Tuning an antibody against dynein light chain

A lysine stands out among the acidic residues of this site on dynein light chain. It sits in a loop near the N-terminus, beside a helix rich in glutamate. Every structure and outcome here comes from computation, with nothing measured at the bench.

Target: MASEKSDSKQEAQIKSADMSDEMQAEAIEVAQQAMEQFTIEKDIAQYIKKEFDSRKGATWHCIVGRNFGSFVTHETKHFIYFYLGHCAILLFKTQ

Starting antibody Fv: VH: EVQLVESGGGLVQPGGSLRLSCAASGFTLGYYSMHWVRQAPGKGLEWVASISHGGRKTYYADSVKGRFTISADTSKNTAYLQMNSLRAEDTAVYYCARELANLGFWYWGQGTLVTVSS VL: DIQMTQSPSSLSASVGDRVTITCRASQSISNFLAWYQQKPGKAPKLLIYSASRLLSGVPSRFSGSRSGTDFTLTISSLQPEDFATYYCQQLYDYPLTFGQGTKVEIK

Folding the sequences together gives this model.
């Protein structure tokens, strides 16, 4: 097997988080998986939201873009805003 | 709480086989990349094998390719390391570990000792 | 394969000392570098991920930094519980290589 983890890797830049270190790392991982499969921002957001619903329980929301403002109400310890590659990613949970 | 518990280590003759188990609790193993790391007595850490989330890909150190097989059984929430054609240099404590996002191995088991000697 | 050259192999220090351990990668690994602490008879414990991010629950006297392919773990004021062996690991590409370790001993 050739090197399987030598695919282009992008540094994540956490801009704001109310989330455990482990869950932040998981958000980055799921975003990496989404961006390996999709290039359209809507499809990236859909993948991340669905994966978090499956792993962590409903209800998650995800916004993917380049530059946007946001103000949301979220469940405590379930909010992250980060950059990965060219994408700004907002991920948060509501009840 | 997240826990990883290795088992299956022991004394084995060169050329023999062992299967190590890594039982996971507190999380669904299939969502994460899992790894085996070994440490020979008095030596440093050596990465041995990895299985990606969902079991999609496996990776091996050159020193174990063709002899060791990593696998996972999601119904038992357990990862395995099948070790065949064992050699004296495979003597080590074997740890399983859980990775996140290429950021590090966040959780480790206690290790299980494999001794390969006549 | 990416080689991780860790130095020093061992050091002696007193409680309260500033301790610096370095790892050099043989090629660019971006920030995919972790630091671990291991005490005798125990599994390694993650201290720092992404080269410089301190894991929650790890004392603030630990810090990590990166300059190009050179990575540094610093303990600002060594405590009795910090006498251990420290390892770096790159997670950029397989094999996921470790440095050879640095043993920190009581002077």
């Amino acid at each position: 097997m050739a090197s399987e983890k030598s695919d282009s890797k992008q540094e994540a830049q956490i801009k704001s988080a109310d989330m455990s270190d482990e869950m932040q790392a998981e958000a980055i991982e799921v975003a990496q998986q989404a961006m390996e499969q999709f290039t359209i921002e809507k499809d990236i957001a859909q993948y991340i939201k669905k994966e978090f619903d499956s792993r962590k329980g409903a209800t998650w929301h995800c916004i993917v873009g380049r530059n946007f403002g946001s103000f949301v109400t979220h469940e405590t310890k379930h909010f992250i805003y980060f950059y990965l590659g060219h994408c700004a990613i907002l991920l948060f949970k509501t009840q | 709480e997240v826990q990883l518990v290795e088992s299956g280590g022991g004394l084995v003759q060169p050329g023999g086989s062992l299967r190590l188990s890594c039982a996971a609790s507190g999380f669904t193993l299939g969502y994460y990349s899992m790894h085996w790391v070994r440490q020979a007595p008095g030596k440093g850490l050596e990465w041995v094998a990895s299985i990606s989330h969902g079991g999609r890909k496996t990776y091996y150190a050159d020193s174990v390719k063709g002899r060791f097989t990593i696998s996972a059984d999601t119904s038992k929430n357990t990862a395995y390391l099948q070790m065949n054609s064992l050699r004296a240099e495979d003597t080590a404590v074997y740890y399983c570990a859980r990775e996140l996002a290429n950021l590090g191995f966040w959780y480790w088991g206690q290790g299980t000792l494999v001794t390969v000697s006549s | 394969d990416i080689q991780m050259t860790q130095s020093p192999s061992s050091l002696s220090a007193s409680v309260g000392d500033r301790v610096t351990i370095t790892c050099r990668a043989s090629q660019s690994i971006s920030n995919f570098l972790a630091w671990y602490q291991q005490k005798p008879g125990k599994a390694p414990k993650l201290l720092i991920y992404s080269a410089s991010r301190l894991l929650s629950g790890v004392p603030s006297r630990f810090s990590g930094s990166r300059s190009g392919t050179d990575f540094t773990l610093t303990i600002s004021s060594l405590q009795p519980e910090d006498f251990a062996t420290y390892y770096c690991q790159q997670l950029y590409d397989y094999p996921l290589t470790f440095g050879q370790g640095t043993k920190v001993e009581i002077k």

Antibody residues carry H: or L: for the heavy or light chain and are numbered sequentially along each. Unprefixed residues, such as that lysine, K9, belong to the target. Each trial mutates the baseline, the best design so far, and is compared with it.

Trial 1. What do H:H53S in CDR-H2 and L:F32Y in CDR-L1 do together? Result: The modelled interface deteriorates. H:S53 hydrogen-bonds to Q33, which the histidine rested against, and L:Y32 stays on K9 while bonding to the Q10 backbone. However, E11 loses its contact with L:S30 and its salt bridge to L:R66, which may outweigh the new bonds.

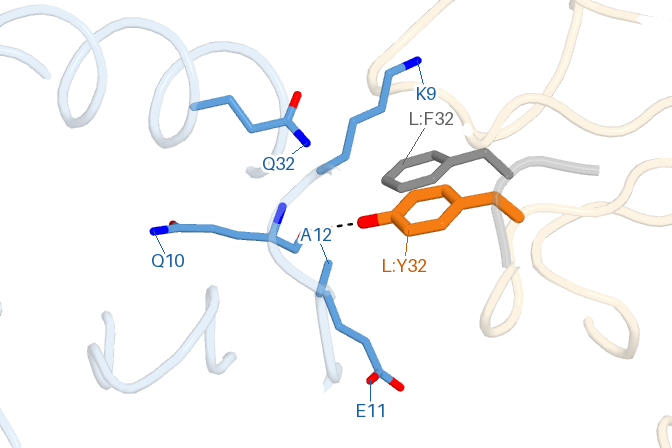
L:F32Y near K9, Q10 and E11, with the old side chain gray, the new one orange and target residues blue. Throughout, dashed lines are the polar contacts of just the one model drawn; some don't hold up in repeat predictions, and the text doesn't count them.

Trial 2. How does L:L91W in CDR-L3 fare? Result: The design is far less likely to bind, by the model. The leucine hydrogen-bonds to K9 through its backbone, and the variant has no reliable pose. Tryptophan offers the same backbone, so its bulk may be disturbing the loop.

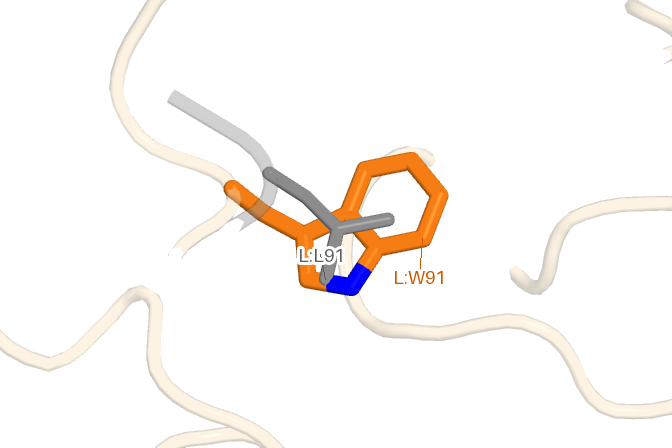
L:L91W, with no target residue close enough to draw.

Trial 3. What follows from H:Y32R, L:F32Y and L:D93S, in CDR-H1, L1 and L3? Result: Predicted affinity falls. In the baseline, H:Y32 lies against E26 and hydrogen-bonds to it, L:F32 meets K9, and L:D93 bonds to S3 and touches S6. Arginine might seem a natural partner for E26, but the variant cannot be placed confidently, and no single mutation can be blamed.

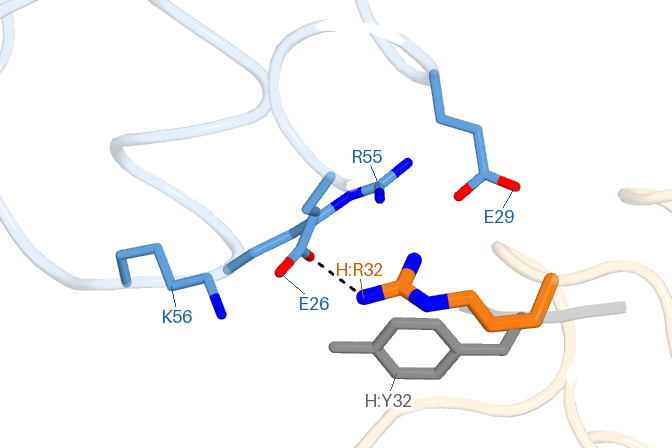
H:Y32R near E26, E29, R55 and K56.

Trial 4. What about H:S33N in CDR-H1, with L:L91M and L:Y92E in CDR-L3? Result: This set underperforms badly in silico. H:S33 only grazes E29, whereas both light-chain residues bond to K9 through their backbones, and the L:Y92 ring lies against it. The new pose is uncertain, but glutamate's charge may be a poor substitute for an aromatic face along the lysine's hydrocarbon stem.

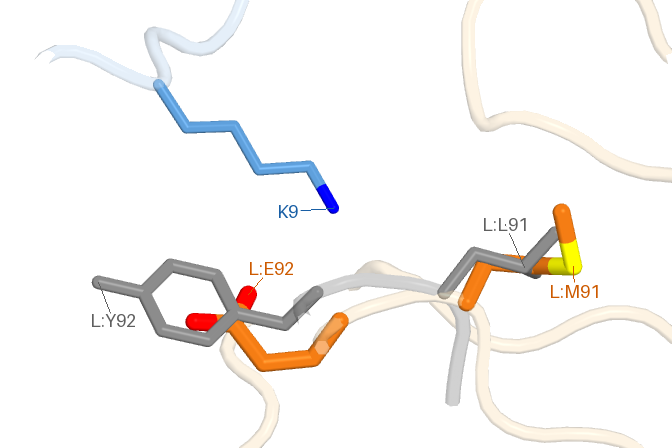
L:Y92E and L:L91M near K9.

Trial 5. How do H:Y59H, L:S56H and L:L91D, in CDR-H2, L2 and L3, affect the design? Result: They are predicted to weaken binding greatly. The original residues provide contact with E4 and backbone hydrogen bonds to D21 and K9, respectively. No dependable pose emerges, though a charge in place of the hydrophobic L:L91 is one plausible cost.

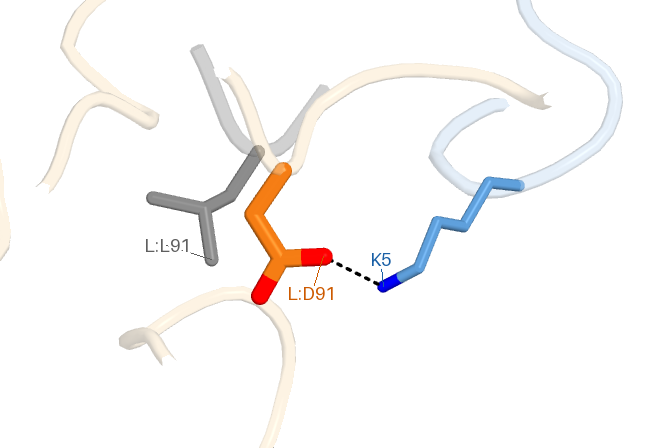
L:L91D near K5.

Trial 6. What does L:L54Y in CDR-L2 change? Result: The variant is less likely to bind, by the model. The leucine hardly reaches D21, and the tyrosine version has no trustworthy pose. So marginal a contact does not explain the loss.

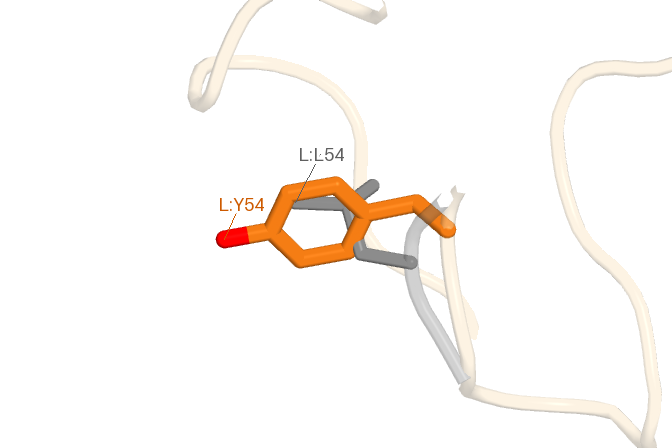
L:L54Y, with no target residue within drawing range.

Trial 7. What happens with H:A101W in CDR-H3? Result: Predicted affinity falls steeply. The alanine's methyl group nestles against I28 and E29 on the helix. With tryptophan the model finds no convincing arrangement, suggesting that this spot lacks room for a double ring.

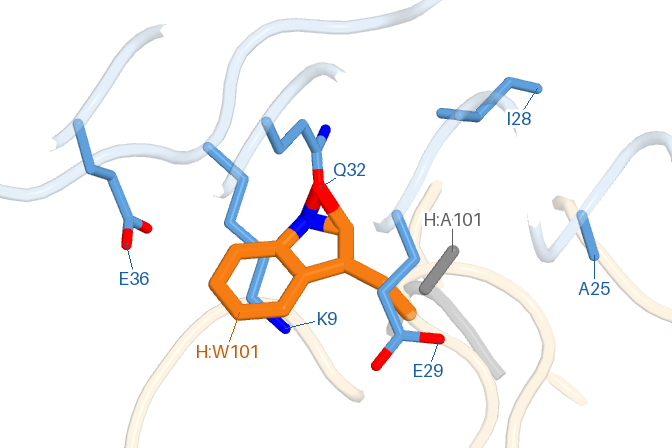
H:A101W near A25, I28, E29 and Q32.

Trial 8. How does H:Y59R in CDR-H2 combine with L:F32L in CDR-L1? Result: The modelled interface deteriorates sharply. The mutations remove aromatic rings that lie against E4 and K9, and the pose becomes unreliable. Arginine could in principle pair with E4, and leucine remains hydrophobic, but neither supplies a broad, flat surface. Either change could be responsible.

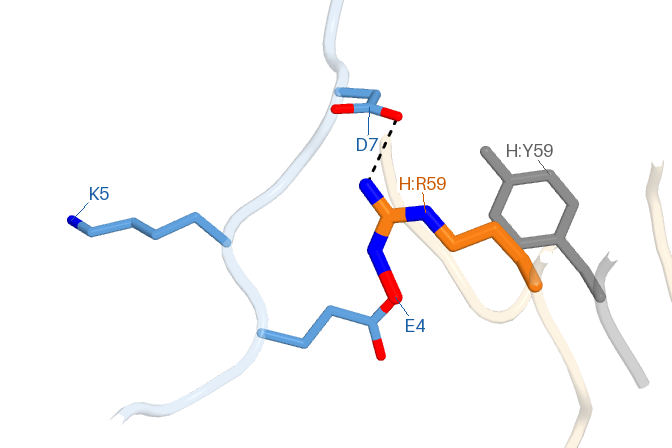
H:Y59R near E4, K5 and D7.

Trial 9. What is the effect of H:Y31F in CDR-H1 and H:W106F in CDR-H3? Result: The pair heavily underperforms in silico. H:Y31 hydrogen-bonds to S54 and leans on R55, while H:W106 covers D21, E22 and A25. The variant's placement is uncertain, so the lost hydroxyl and the smaller ring are both suspects. Even swaps between aromatics can be costly.

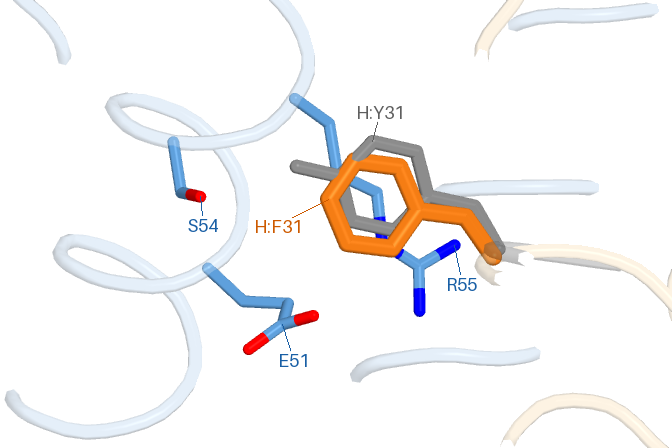
H:Y31F near E51, S54 and R55.

Trial 10. Where do H:Y59E, H:A101P and L:S56N, in CDR-H2, H3 and L2, lead? Result: The design becomes much less likely to bind, by the model. The original residues meet E4, I28 and E29, and D21, respectively, and the variant has no reliable pose. Glutamate may repel E4, while proline removes a backbone NH and constrains the loop beside the helix.

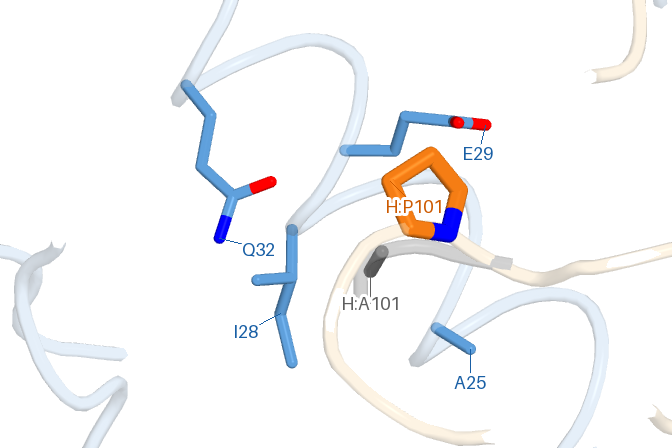
H:A101P, laid onto the earlier design's pose, near A25, I28, E29 and Q32.

Trial 11. What comes of H:L100Y in CDR-H3 with L:L91N in CDR-L3? Result: Predicted affinity is about unchanged, and the baseline stays. H:Y100 keeps the leucine's contacts with E22, A25 and E26 and adds a hydrogen bond to E22. L:N91 retains the backbone bond to K9, but framework residue L:Y49 loses its bond to D21.

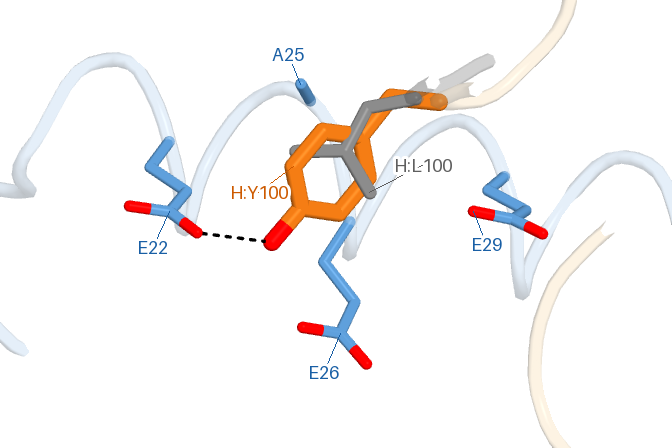
H:L100Y near E22, A25, E26 and E29.

Trial 12. And H:L100Y alone? Result: The modelled interface improves greatly, and this becomes the baseline. Tyrosine again covers E22, A25 and E26 and bonds to E22, suiting a patch with both exposed carbon and carboxylates. Hydrogen bonds also appear from H:H53 to E36, and backbone bonds link H:Y31 with Q33 and H:A101 with E29. E11 loses its L:S30 contact and L:R66 salt bridge, and L:L91 releases K9. The comparison with trial 11 implies that L:L91N cancels the gain, perhaps because leucine supports the antibody's own structure.

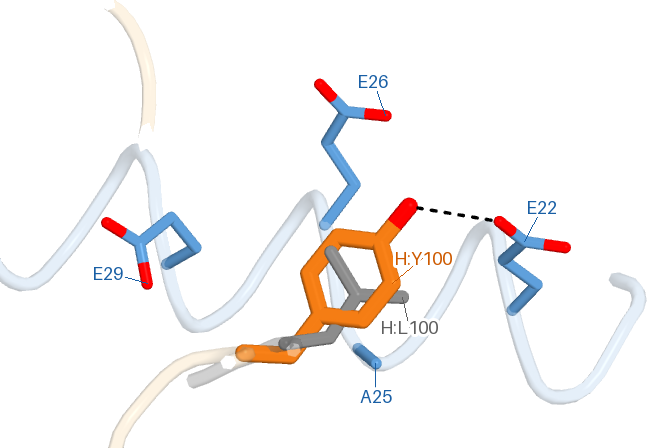
H:L100Y on its own, near E22, A25, E26 and E29.

Trial 13. What do H:R56E, L:R53F and L:L91S, in CDR-H2, L2 and L3, bring? Result: They are predicted to weaken binding substantially. L:R53 forms a salt bridge with D21 and a hydrogen bond with Q24, whereas phenylalanine merely brushes I14. L:Y49 also loses its bond to D21. H:E56 gives up the arginine's faint contact with E36 and Q37, and neither residue at L:91 engages the target consistently. The losses around D21 are a plausible cause, though not an isolated one.

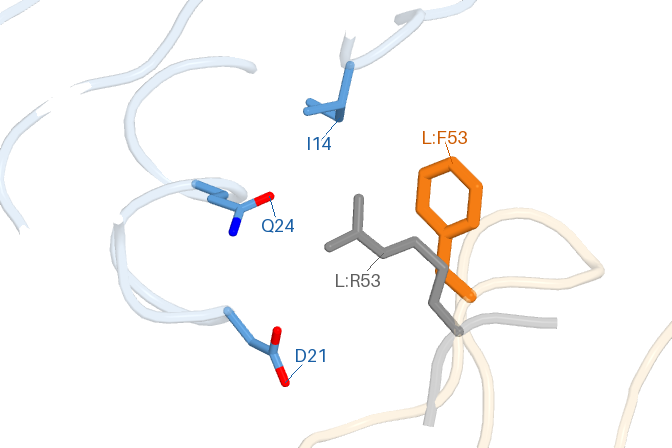
L:R53F near I14, D21 and Q24.

Trial 14. How do H:Y107P in CDR-H3 and L:Y92H in CDR-L3 perform? Result: Predicted affinity drops a long way. H:Y107 touches and hydrogen-bonds to E22, and L:Y92 rests on K9. Proline cannot donate that bond, and histidine offers a smaller ring, but without a credible pose these remain guesses.

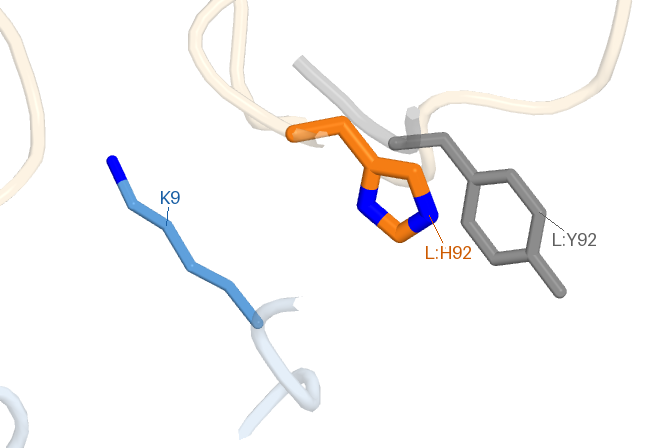
L:Y92H near K9.

Trial 15. What happens when H:A101V and H:L103F in CDR-H3 join L:L55K in CDR-L2? Result: The trio outperforms the baseline in silico and replaces it. H:F103 extends the leucine's contact with A25 to I28, plausibly covering this hydrophobic patch better. H:V101 gives up the alanine's packing but keeps the backbone bond to E29 and adds one to K9. L:K55, like the leucine, scarcely meets D21. The L:R66 salt bridge to E11 returns, while bonds from H:Y31 to Q33, H:H53 to E36 and L:N31 to E11 disappear. No one mutation can claim the gain.

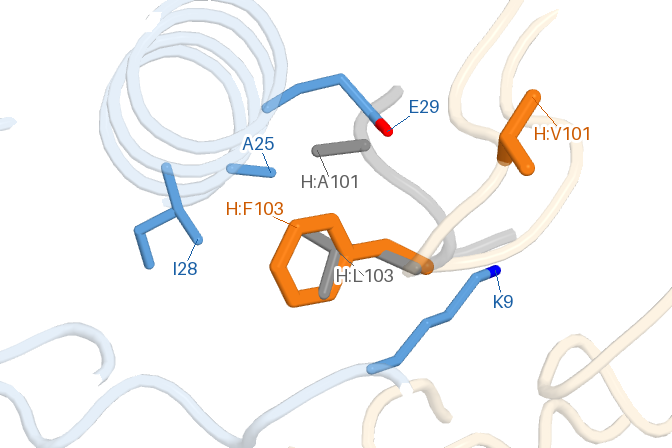
H:A101V and H:L103F near K9, A25, I28 and E29, with the old binder laid onto the new pose.

Trial 16. What about H:F103W and H:Y107R, both in CDR-H3? Result: The modelled interface deteriorates severely. H:W103 still meets A25 and I28, and H:R107 replaces the tyrosine's hydrogen bond to E22 with a salt bridge. Yet the pose shifts: L:S30 loses its bond to E11, L:R53 its bond to Q24, and L:F32 its contact with Q10, while L:N31 gains a bond to E11 and L:D93 touches S3. Attractive local contacts may come at the expense of the wider fit.

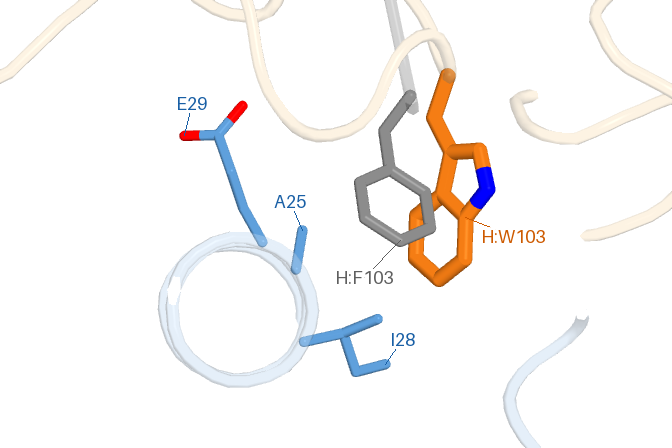
H:F103W near A25, I28 and E29.

Trial 17. How do H:N102W in CDR-H3 and L:Y94R in CDR-L3 fare? Result: Predicted affinity rises, and both are kept. The asparagine touches and hydrogen-bonds to K9 and E29, whereas tryptophan lies against K9 and Q32. L:F32 loses contact with Q10. Neither residue at L:94 holds a lasting target contact, so the broad ring is the likelier contributor, although it is not tested alone.

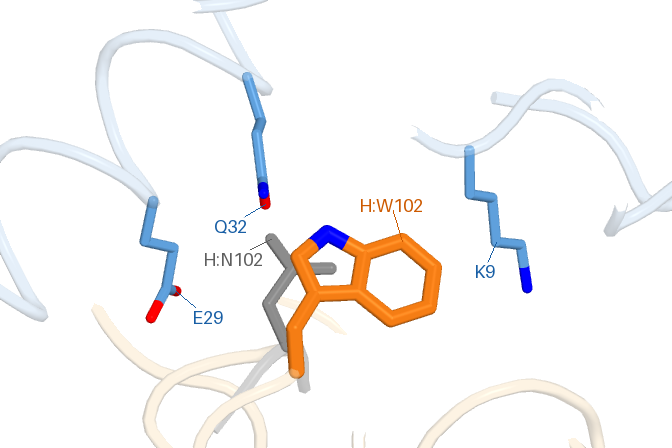
H:N102W near K9, E29 and Q32.

The best design overall comes from trial 17 and carries H:L100Y, H:A101V, H:N102W, H:L103F, L:L55K and L:Y94R. Its interface is modelled with confidence, and it far outperforms the start in silico.

Final antibody: VH: EVQLVESGGGLVQPGGSLRLSCAASGFTLGYYSMHWVRQAPGKGLEWVASISHGGRKTYYADSVKGRFTISADTSKNTAYLQMNSLRAEDTAVYYCAREYVWFGFWYWGQGTLVTVSS VL: DIQMTQSPSSLSASVGDRVTITCRASQSISNFLAWYQQKPGKAPKLLIYSASRLKSGVPSRFSGSRSGTDFTLTISSLQPEDFATYYCQQLYDRPLTFGQGTKVEIK

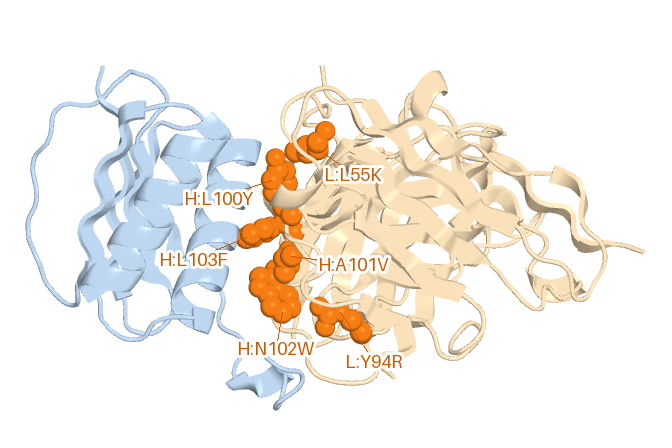
The final complex, with the target pale blue, the binder pale orange and side chains that differ from the start as orange spheres.

The predictions favor a CDR-H3 that spreads aromatic side chains over the helix. The clearest preference is tyrosine at H:100, covering A25 and E26 while bonding to E22. The best design pairs it with compact valine at H:101 against E29, tryptophan at H:102 against K9 and Q32, and phenylalanine at H:103 over A25 and I28. H:W106 covers D21 and E22, H:R98 and H:Y107 give E22 charged and polar partners, and H:Y32 bonds to E26. On the target's loop, the model favors the rings of L:F32 and L:Y92 against K9, with L:S30, L:N31 and L:R66 holding E11.

The predictions argue against great bulk at H:101 and against replacing L:L91. More tentatively, since these changes come in combinations, they discourage proline in CDR-H3, stripping polar partners from D21, and trading interface aromatics for charged residues, even where the charges look complementary.